# Side-chain swaps in an antibody Fv against TsaB

The target is TsaB, the type 1 dimerization subunit of the tRNA (adenosine(37)-N6)-threonylcarbamoyltransferase complex, from a Candidatus Saccharibacteria bacterium.

Target sequence: MNILAIRTDKPEAELYAYKDKVELGQLKWQAHLKLSGTIHQKIEEILNKSSISLSELGGIVVFEGPGSFTGLRIGITVANALAYAQAIPVVACAGDDWLNEGIDRLASGNNDKIAKPEYGAPPHITQPRK

Starting Fv, numbered sequentially along each chain: VH: QVQLVQSGAEVKKPGSSVKVSCKASGYTFTDYSISWVRQAPGQGLEYLGYILPYPGDTNYNEKFKGRVTITADKSTSTAYMELSSLRSEDTAVYYCARQDVGTPNSPPRMVWGQGTMVTVSS VL: DVVMTQSPLSLPVTLGQPASISCRSSQSLSEFKLFSSVNWFQQRPGQSPRRLIYKDSNRDSGVPDRFSGSGSGTDFTLKISRVEAEDVGVYYCMQISFDQSTFGQGTKLEIK

The two are predicted to dock like this:
């Protein structure tokens, strides 16, 4: 199974390409406020470097958090849109071993269907001023 | 059994808005996207957009950006499509659909609502 | 925007004979920047649409094996190996991409 892994919890965004448990490549860049404008090109780049066509992509692992709220939403949105367009499974994982956990879940036939963000604490709700 | 049941037919005047509902049952509503498609009488299918019911992310056809709003209410398992500034060319049957990606043991199956006729006339 | 162009627009077929419907995209769907795949849909008279094929060549659940999808790049094909009476209707291709999805104009299949 060819796997794309996406992590966008901090200003440095990370992409990984795997075939089963074998890493085929990784790509990291300083995305900062440009994440939404750069992530599609970076996904194309890593898959090309890893010799994976879009039709050969079999699953997606995405880091669910905790981390930058805006960055996590962009990465998770891209993962869900790609899973939708390619009709492939997506799993959302957290912790230091998120990538290996996600690969194992995909190999077991798991599919979250829609990846959902995991907040480390309840969202801060700002009330409108009078 | 997975079902999508849409609200009834509507007749609207130009310049008004319409909000079509799509009530889902028989599955976990937040696990699947809901897409919206329309078909003018005697015409082909036209894509409007989709929503991920949680966290609420949407994707819209550029042709309809600014006029279409797709929402979801998790508590009622209902998706909505609202189209504003209606014109006569918006007269169509509007469909909701649930996309499925399947499992290793079961191929996917897309499920469609019955359609909602929206007529825009003066 | 990606335009999907179907041919023929009208397809009269004799029962039991094969049918083939072509769909061409205005841009190559093999280029990864679009994140695109092709679905095929059937709409029988008076009914909601039904997905037949997803991700270029995979059949949806309950779709008979006489339906097959193929193609890559700009050229995609839906084939029916032996047309049956219940296959009457309009067939649509659809490209599904990250930021947009577009239907072809439809092909009306009729029994002659």
């Amino acid at each position: 199974m060819n796997i794309l892994a996406i992590r966008t919890d901090k200003p440095e965004a990370e992409l990984y390409a795997y075939k089963d448990k074998v890493e085929l490549g990784q790509l990291k860049w300083q995305a900062h406020l440009k994440l939404s404008g750069t992530i599609h090109q970076k996904i194309e780049e890593i898959l090309n470097k890893s010799s994976i066509s879009l039709s050969e992509l079999g699953g997606i692992v995405v880091f669910e958090g905790p981390g930058s709220f805006t960055g996590l939403r962009i990465g998770i949105t891209v993962a869900n849109a790609l899973a939708y367009a390619q009709a492939i499974p997506v799993v959302a994982c957290a912790g230091d071993d998120w990538l290996n956990e996600g690969i194992d879940r995909l190999a077991s036939g798991n599919n979250d269907k829609i990846a959902k963000p995991e907040y480390g604490a309840p969202p801060h709700i700002t009330q409108p001023r009078k | 059994q997975v079902q999508l049941v849409q609200s009834g037919a509507e007749v609207k005047k130009p310049g008004s808005s319409v909000k079509v509902s799509c009530k889902a049952s028989g599955y976990t509503f937040t696990d699947y996207s809901i897409s919206w498609v329309r078909q003018a009488p005697g015409q082909g299918l036209e894509y409007l957009g989709y929503i991920l019911p949680y966290p609420g992310d949407t994707n819209y056809n550029e042709k309809f950006k600014g006029r279409v709003t797709i929402t979801a209410d998790k508590s009622t398992s209902t998706a909505y499509m609202e189209l504003s500034s209606l014109r006569s060319e918006d007269t169509a049957v509007y469909y909701c659909a649930r996309q499925d990606v399947g499992t290793p043991n079961s191929p996917p199956r897309m499920v469609w609502g019955q359609g909602t006729m929206v007529t825009v006339s003066s | 925007d990606v335009v999907m162009t179907q041919s023929p627009l009208s397809l009269p077929v004799t029962l039991g004979q094969p049918a083939s419907i072509s769909c061409r995209s205005s841009q190559s769907l093999s280029e990864f920047k679009l994140f695109s795949s092709v679905n095929w849909f059937q709409q029988r008279p008076g009914q909601s649409p039904r997905r037949l094929i997803y991700k270029d060549s995979n059949r949806d659940s309950g779709v008979p094996d006489r339906f097959s999808g193929s193609g890559s790049g700009t050229d995609f094909t839906l084939k029916i190996s032996r047309v049956e009476a219940e296959d009457v209707g309009v067939y649509y291709c659809m490209q599904i991409s990250f930021d947009q999805s577009t239907f072809g104009q439809g092909t009306k299949l009729e029994i002659k």

All structures and binding changes here come from computational prediction, and none is measured.

## Round 1: heavy-chain V101W and light-chain K55Y

Do these two swaps make the binder stick better?

Result: No, predicted binding is worse.

In the starting design, heavy-chain V101 rests against target A87, while light-chain K55 touches target S55 and Q86 and hydrogen-bonds to the L57 backbone. The variant cannot be placed reliably. Either aromatic ring may be too bulky, but their effects cannot be separated.

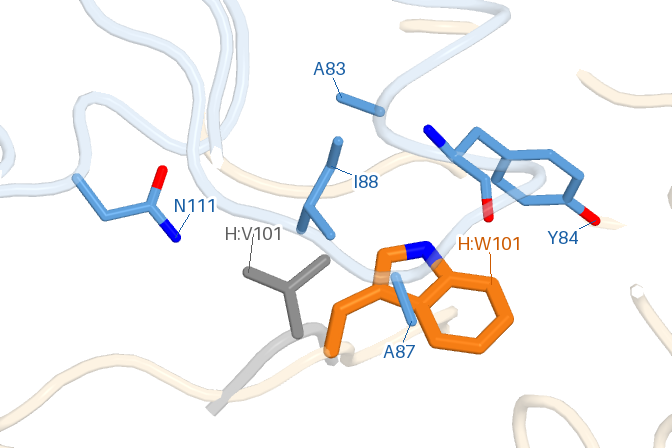
Heavy-chain V101W on the earlier pose, with the old side chain gray, the new one orange, and target A83, Y84, A87, I88 and N111 blue. Dashes in these pictures mark polar contacts in a single prediction; the description keeps to bonds found in a majority of the models.

## Round 2: heavy-chain D31G and Q99L

Do D31G and Q99L reduce the binder's hold?

Result: Yes, the modelled hold is reduced.

Heavy-chain D31 forms a salt bridge with target K116, and heavy-chain Q99 hydrogen-bonds to the side chain and backbone of target Y84. Glycine and leucine lack the polar groups these bonds need, a plausible cause, though there is no dependable structure to check.

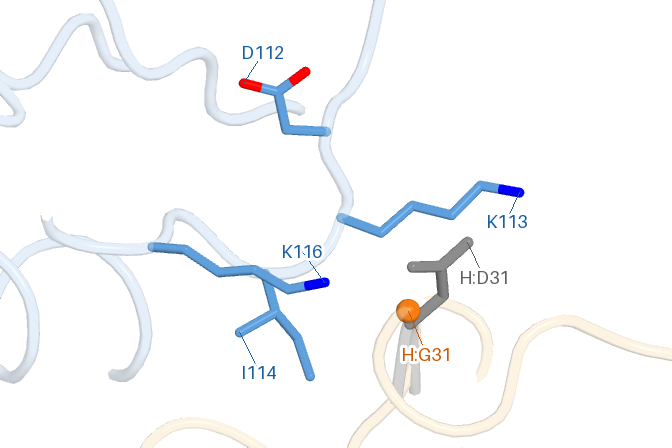
Heavy-chain D31G beside target D112, K113, I114 and K116.

## Round 3: heavy-chain Q99R

If only variants that improve binding are worth making, does Q99R qualify?

Result: It doesn't; predicted binding goes down.

Arginine is longer than glutamine, is charged, and cannot accept hydrogen bonds with its side chain. It may fit poorly against target Y84 as this design sits, although the variant's placement is uncertain.

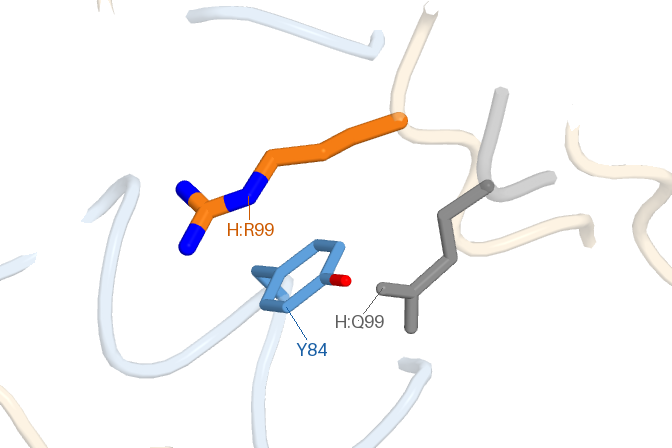
Heavy-chain Q99R beside target Y84.

## Round 4: heavy-chain Q99R and P104A

Would Q99R with P104A improve on the incumbent, the best design so far?

Result: No, it is a predicted setback.

Heavy-chain P104 has no lasting contact with the target, so alanine would presumably act by loosening the CDR-H3 loop. That does not rescue the arginine, and no trustworthy pose emerges.

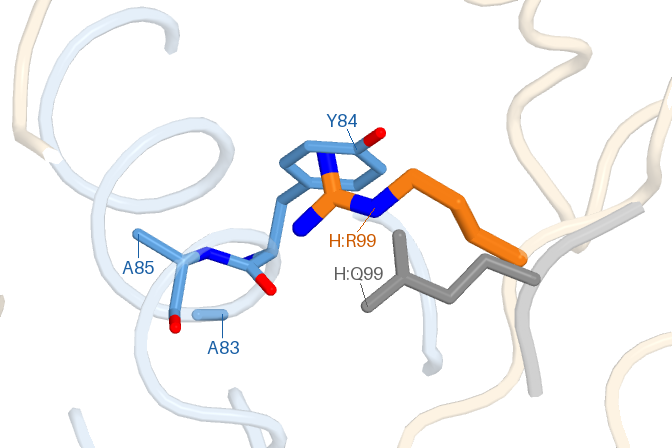
Heavy-chain Q99R on the earlier pose, with target A83, Y84 and A85.

## Round 5: heavy-chain V101D and light-chain S97F

Is binding worse or better with V101D and S97F?

Result: Worse, by prediction.

Aspartate puts a charge where heavy-chain V101 meets the nonpolar target A87. Phenylalanine adds bulk where light-chain S97 only grazes target A85. Either could hurt, and the modelled complex is too uncertain to say which.

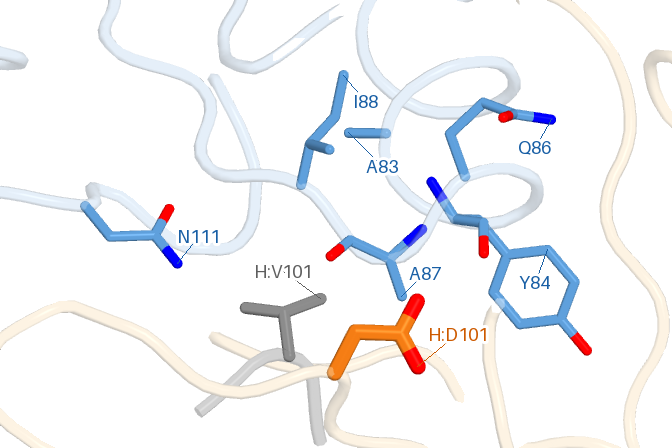
Heavy-chain V101D on the earlier pose, near target A83, Y84, A87 and I88.

## Round 6: light-chain S36T

Does S36T make the binder stick better?

Result: No, computed binding is worse, and the starting design remains the incumbent.

Light-chain S36 merely brushes target L54 and Q86, and threonine adds just a methyl group. With no reliable pose for the variant, the contacts do not explain the loss.

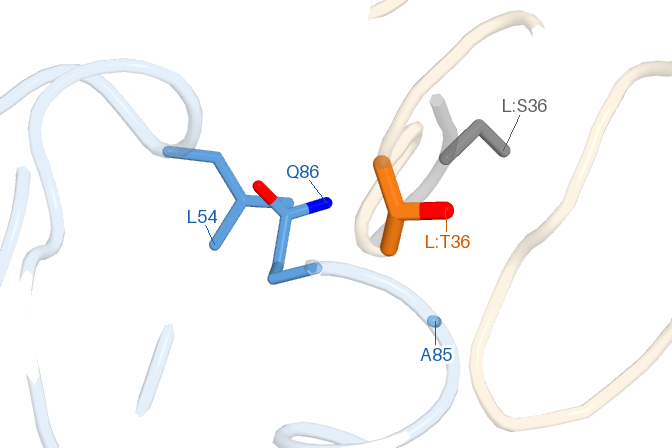
Light-chain S36T beside target L54, A85 and Q86.

## Round 7: heavy-chain Q99R and light-chain F35Y

Do Q99R and F35Y weaken the binder's hold?

Result: No, the predicted hold becomes far firmer. Both swaps carry forward.

Light-chain F35 lies against target H40, I43, L54 and L82. The tyrosine keeps H40 and L82, reaches V78 and A81, and adds a hydrogen bond to H40. A ring with a hydroxyl seems well suited to this nonpolar patch edged by histidine.

The whole binder shifts. Heavy-chain R99 lies against target Y84 and hydrogen-bonds to it, while heavy-chain S33 and S35 let go of that residue. Heavy-chain T30, P55 and V101 gain contacts with target K116, P117 and Y84, respectively.

Since Q99R alone loses, F35Y makes the difference when arginine is present. Whether the tyrosine needs the arginine is untested.

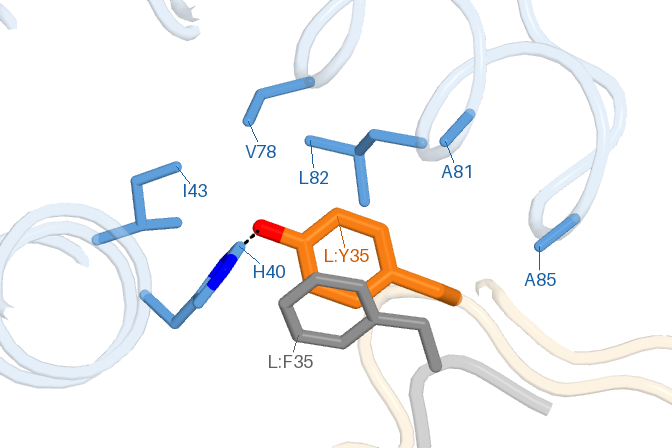
Light-chain F35Y, with the old binder laid onto the new pose, among target H40, I43, V78, A81, L82 and A85.

## Round 8: light-chain F98P

Does F98P qualify as a variant that improves binding?

Result: It doesn't; predicted binding falls sharply.

Light-chain F98 covers target H40, V78 and A81, the same patch that light-chain Y35 uses. Proline makes no steady contact, and other contacts, including light-chain L34 with target L82, disappear. The patch appears to need the reach of a large ring.

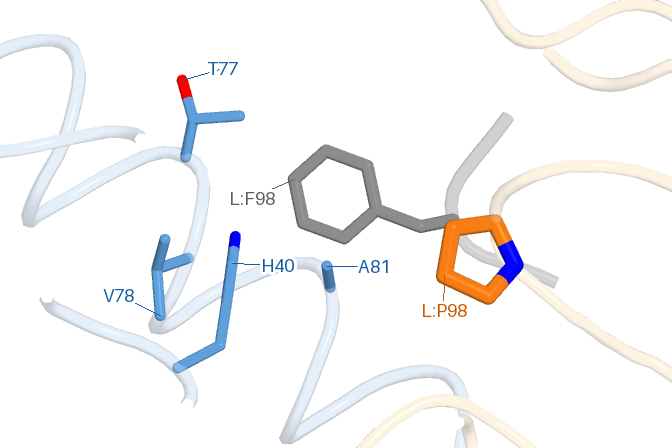
Light-chain F98P beside target H40, T77, V78 and A81.

## Round 9: heavy-chain V101L

Would replacing the incumbent with the V101L variant improve the binder?

Result: No, it is a computed setback.

Heavy-chain V101 now nestles against target A83 and Y84 and makes a backbone hydrogen bond to K113. Leucine only skims these residues, and heavy-chain T103 loses target N111. Both side chains are hydrophobic, so size and branching probably decide the fit.

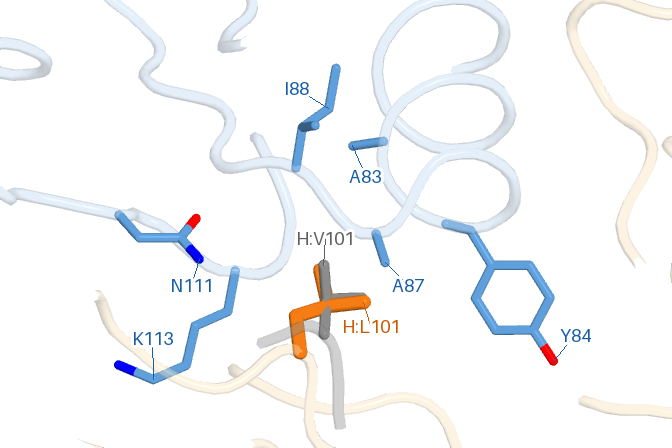
Heavy-chain V101L among target A83, Y84, A87, I88, N111 and K113.

## Round 10: heavy-chain D31N

Is binding worse or better with D31N?

Result: Better, as modelled. D31N joins the incumbent.

The salt bridge to target K116 becomes a hydrogen bond from a neutral amide. Heavy-chain T103 trades target N111 for I88, while backbone hydrogen bonds between heavy-chain T30 and target K116, and between light-chain K55 and target Q86, are lost. This mixed exchange does not clearly explain the gain. Asparagine may simply cost less to pull out of water.

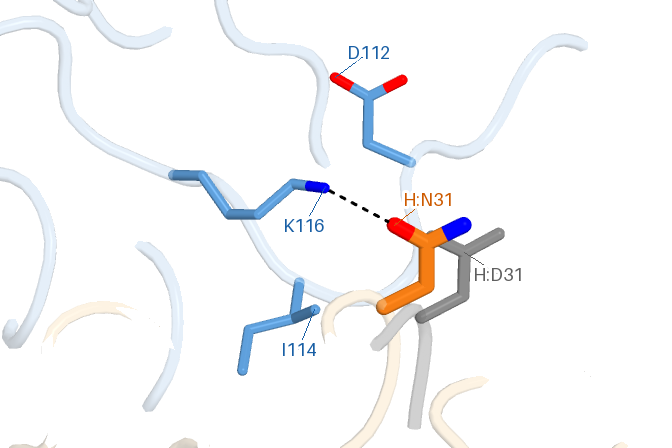
Heavy-chain D31N beside target D112, I114 and K116.

## Round 11: heavy-chain Y54S and D57I

Do Y54S and D57I make the binder stick better?

Result: No, predicted binding is far worse.

Heavy-chain Y54 lies across target K116 and P117, and heavy-chain D57 forms a salt bridge with target R73. Serine scarcely reaches the target, and isoleucine finds no lasting partner. The binder shifts, gaining contacts around target A87 but losing hydrogen bonds to K116. Either swap, or both, may be responsible.

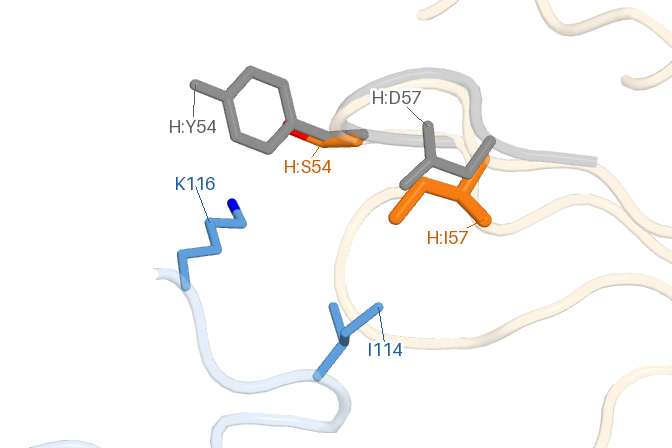
Heavy-chain Y54S and D57I, with the old binder laid onto the new pose, near target I114 and K116.

## Round 12: light-chain F98P

With heavy-chain N31 in place, does F98P reduce the hold?

Result: Yes, the predicted hold is greatly reduced.

Proline touches target A81 and A85 this time, but gives up the phenylalanine's contacts with H40, T77 and V78. Heavy-chain V101 slips from target A83 and Y84 to A87. New hydrogen bonds elsewhere apparently cannot make up for the missing ring.

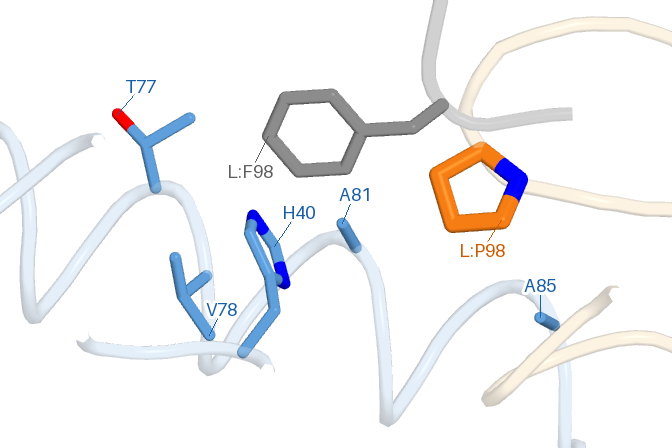
Light-chain F98P beside target H40, T77, V78, A81 and A85.

## Round 13: heavy-chain Y54S and P104A

On a budget that covers only improvements, does this pair qualify?

Result: It doesn't; computed binding drops steeply.

Heavy-chain S54 keeps contact with target K116 but loses P117, and heavy-chain A104 lacks the proline's faint touch on target A87. Hydrogen bonds from heavy-chain T30 and V101 also go. Another large loss involving Y54S suggests that the ring matters, though that swap is not isolated.

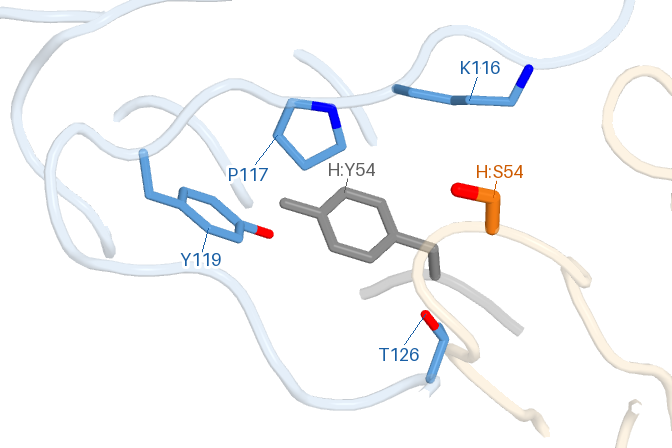
Heavy-chain Y54S beside target K116, P117, Y119 and T126.

## Round 14: heavy-chain D57I and light-chain D56G

Would this pair improve on the incumbent?

Result: No, it is a large predicted setback.

Isoleucine cannot make the salt bridge from heavy-chain D57 to target R73, whereas light-chain D56 has no steady contact to lose. The bridge is the likelier cause, but glycine could unsettle its loop, and the variant's pose is unresolved.

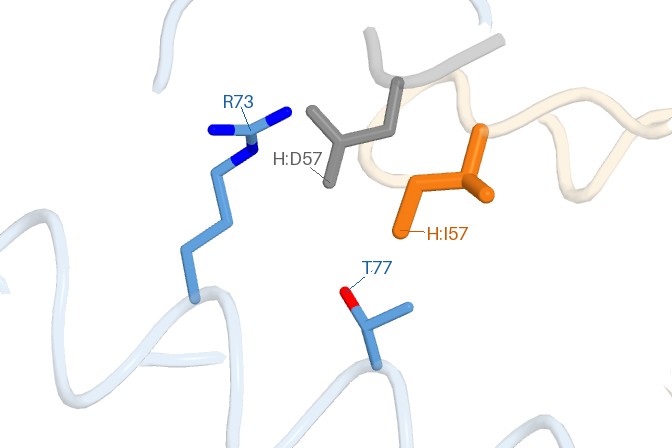
Heavy-chain D57I beside target R73 and T77.

## Round 15: heavy-chain D57R

Is binding worse or better with D57R?

Result: Far worse, by prediction.

This single swap reverses the charge facing target R73. No convincing pose is found, so repulsion is an inference, but every variant that removes this aspartate fares badly.

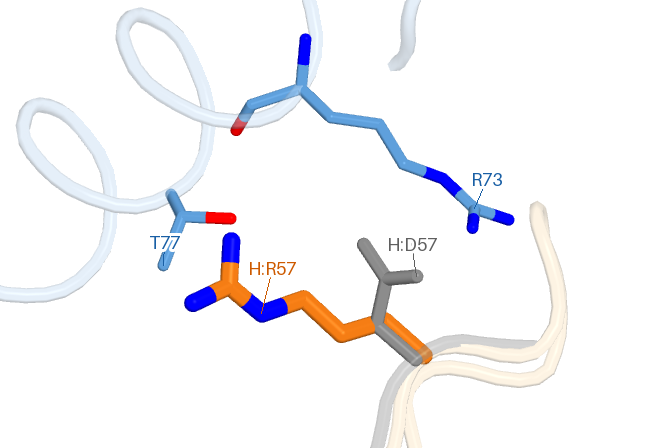
Heavy-chain D57R on the earlier pose, with target R73 and T77.

## The final design: heavy-chain D31N and Q99R, light-chain F35Y

The round 10 design is the best overall, with a confidently modelled interface and far better predicted binding than the start.

Final Fv: VH: QVQLVQSGAEVKKPGSSVKVSCKASGYTFTNYSISWVRQAPGQGLEYLGYILPYPGDTNYNEKFKGRVTITADKSTSTAYMELSSLRSEDTAVYYCARRDVGTPNSPPRMVWGQGTMVTVSS VL: DVVMTQSPLSLPVTLGQPASISCRSSQSLSEFKLYSSVNWFQQRPGQSPRRLIYKDSNRDSGVPDRFSGSGSGTDFTLKISRVEAEDVGVYYCMQISFDQSTFGQGTKLEIK

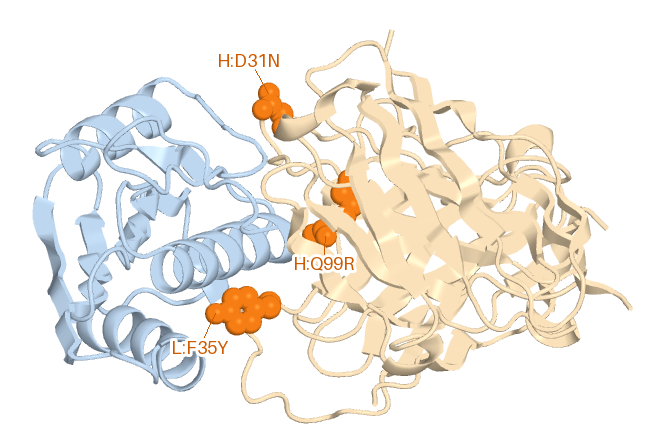
The whole final complex, with the target pale blue, the binder pale orange, and side chains that differ from the start as orange spheres.

## What TsaB wants from a binder

The predictions favor aromatic rings on the target patch around H40, V78 and A81: phenylalanine at light-chain 98, and tyrosine at light-chain 35, which also hydrogen-bonds to H40. At target A83 and Y84 they favor a compact valine at heavy-chain 101. Heavy-chain R99 also rests on Y84, but appears in a gain only alongside light-chain Y35.

At target K116, a neutral asparagine at heavy-chain 31 is preferred to aspartate, and the ring of heavy-chain Y54 probably helps by covering K116 and P117. Target R73, by contrast, appears to want an acidic partner at heavy-chain 57, so each salt bridge needs judging separately.

The swaps most clearly to avoid, each predicted to weaken binding by itself, are light-chain F98P and S36T and heavy-chain V101L and D57R. Shrinking heavy-chain Y54, making heavy-chain 57 hydrophobic, or putting tryptophan or aspartate at heavy-chain 101 also looks unfavorable, though that evidence comes only from paired swaps.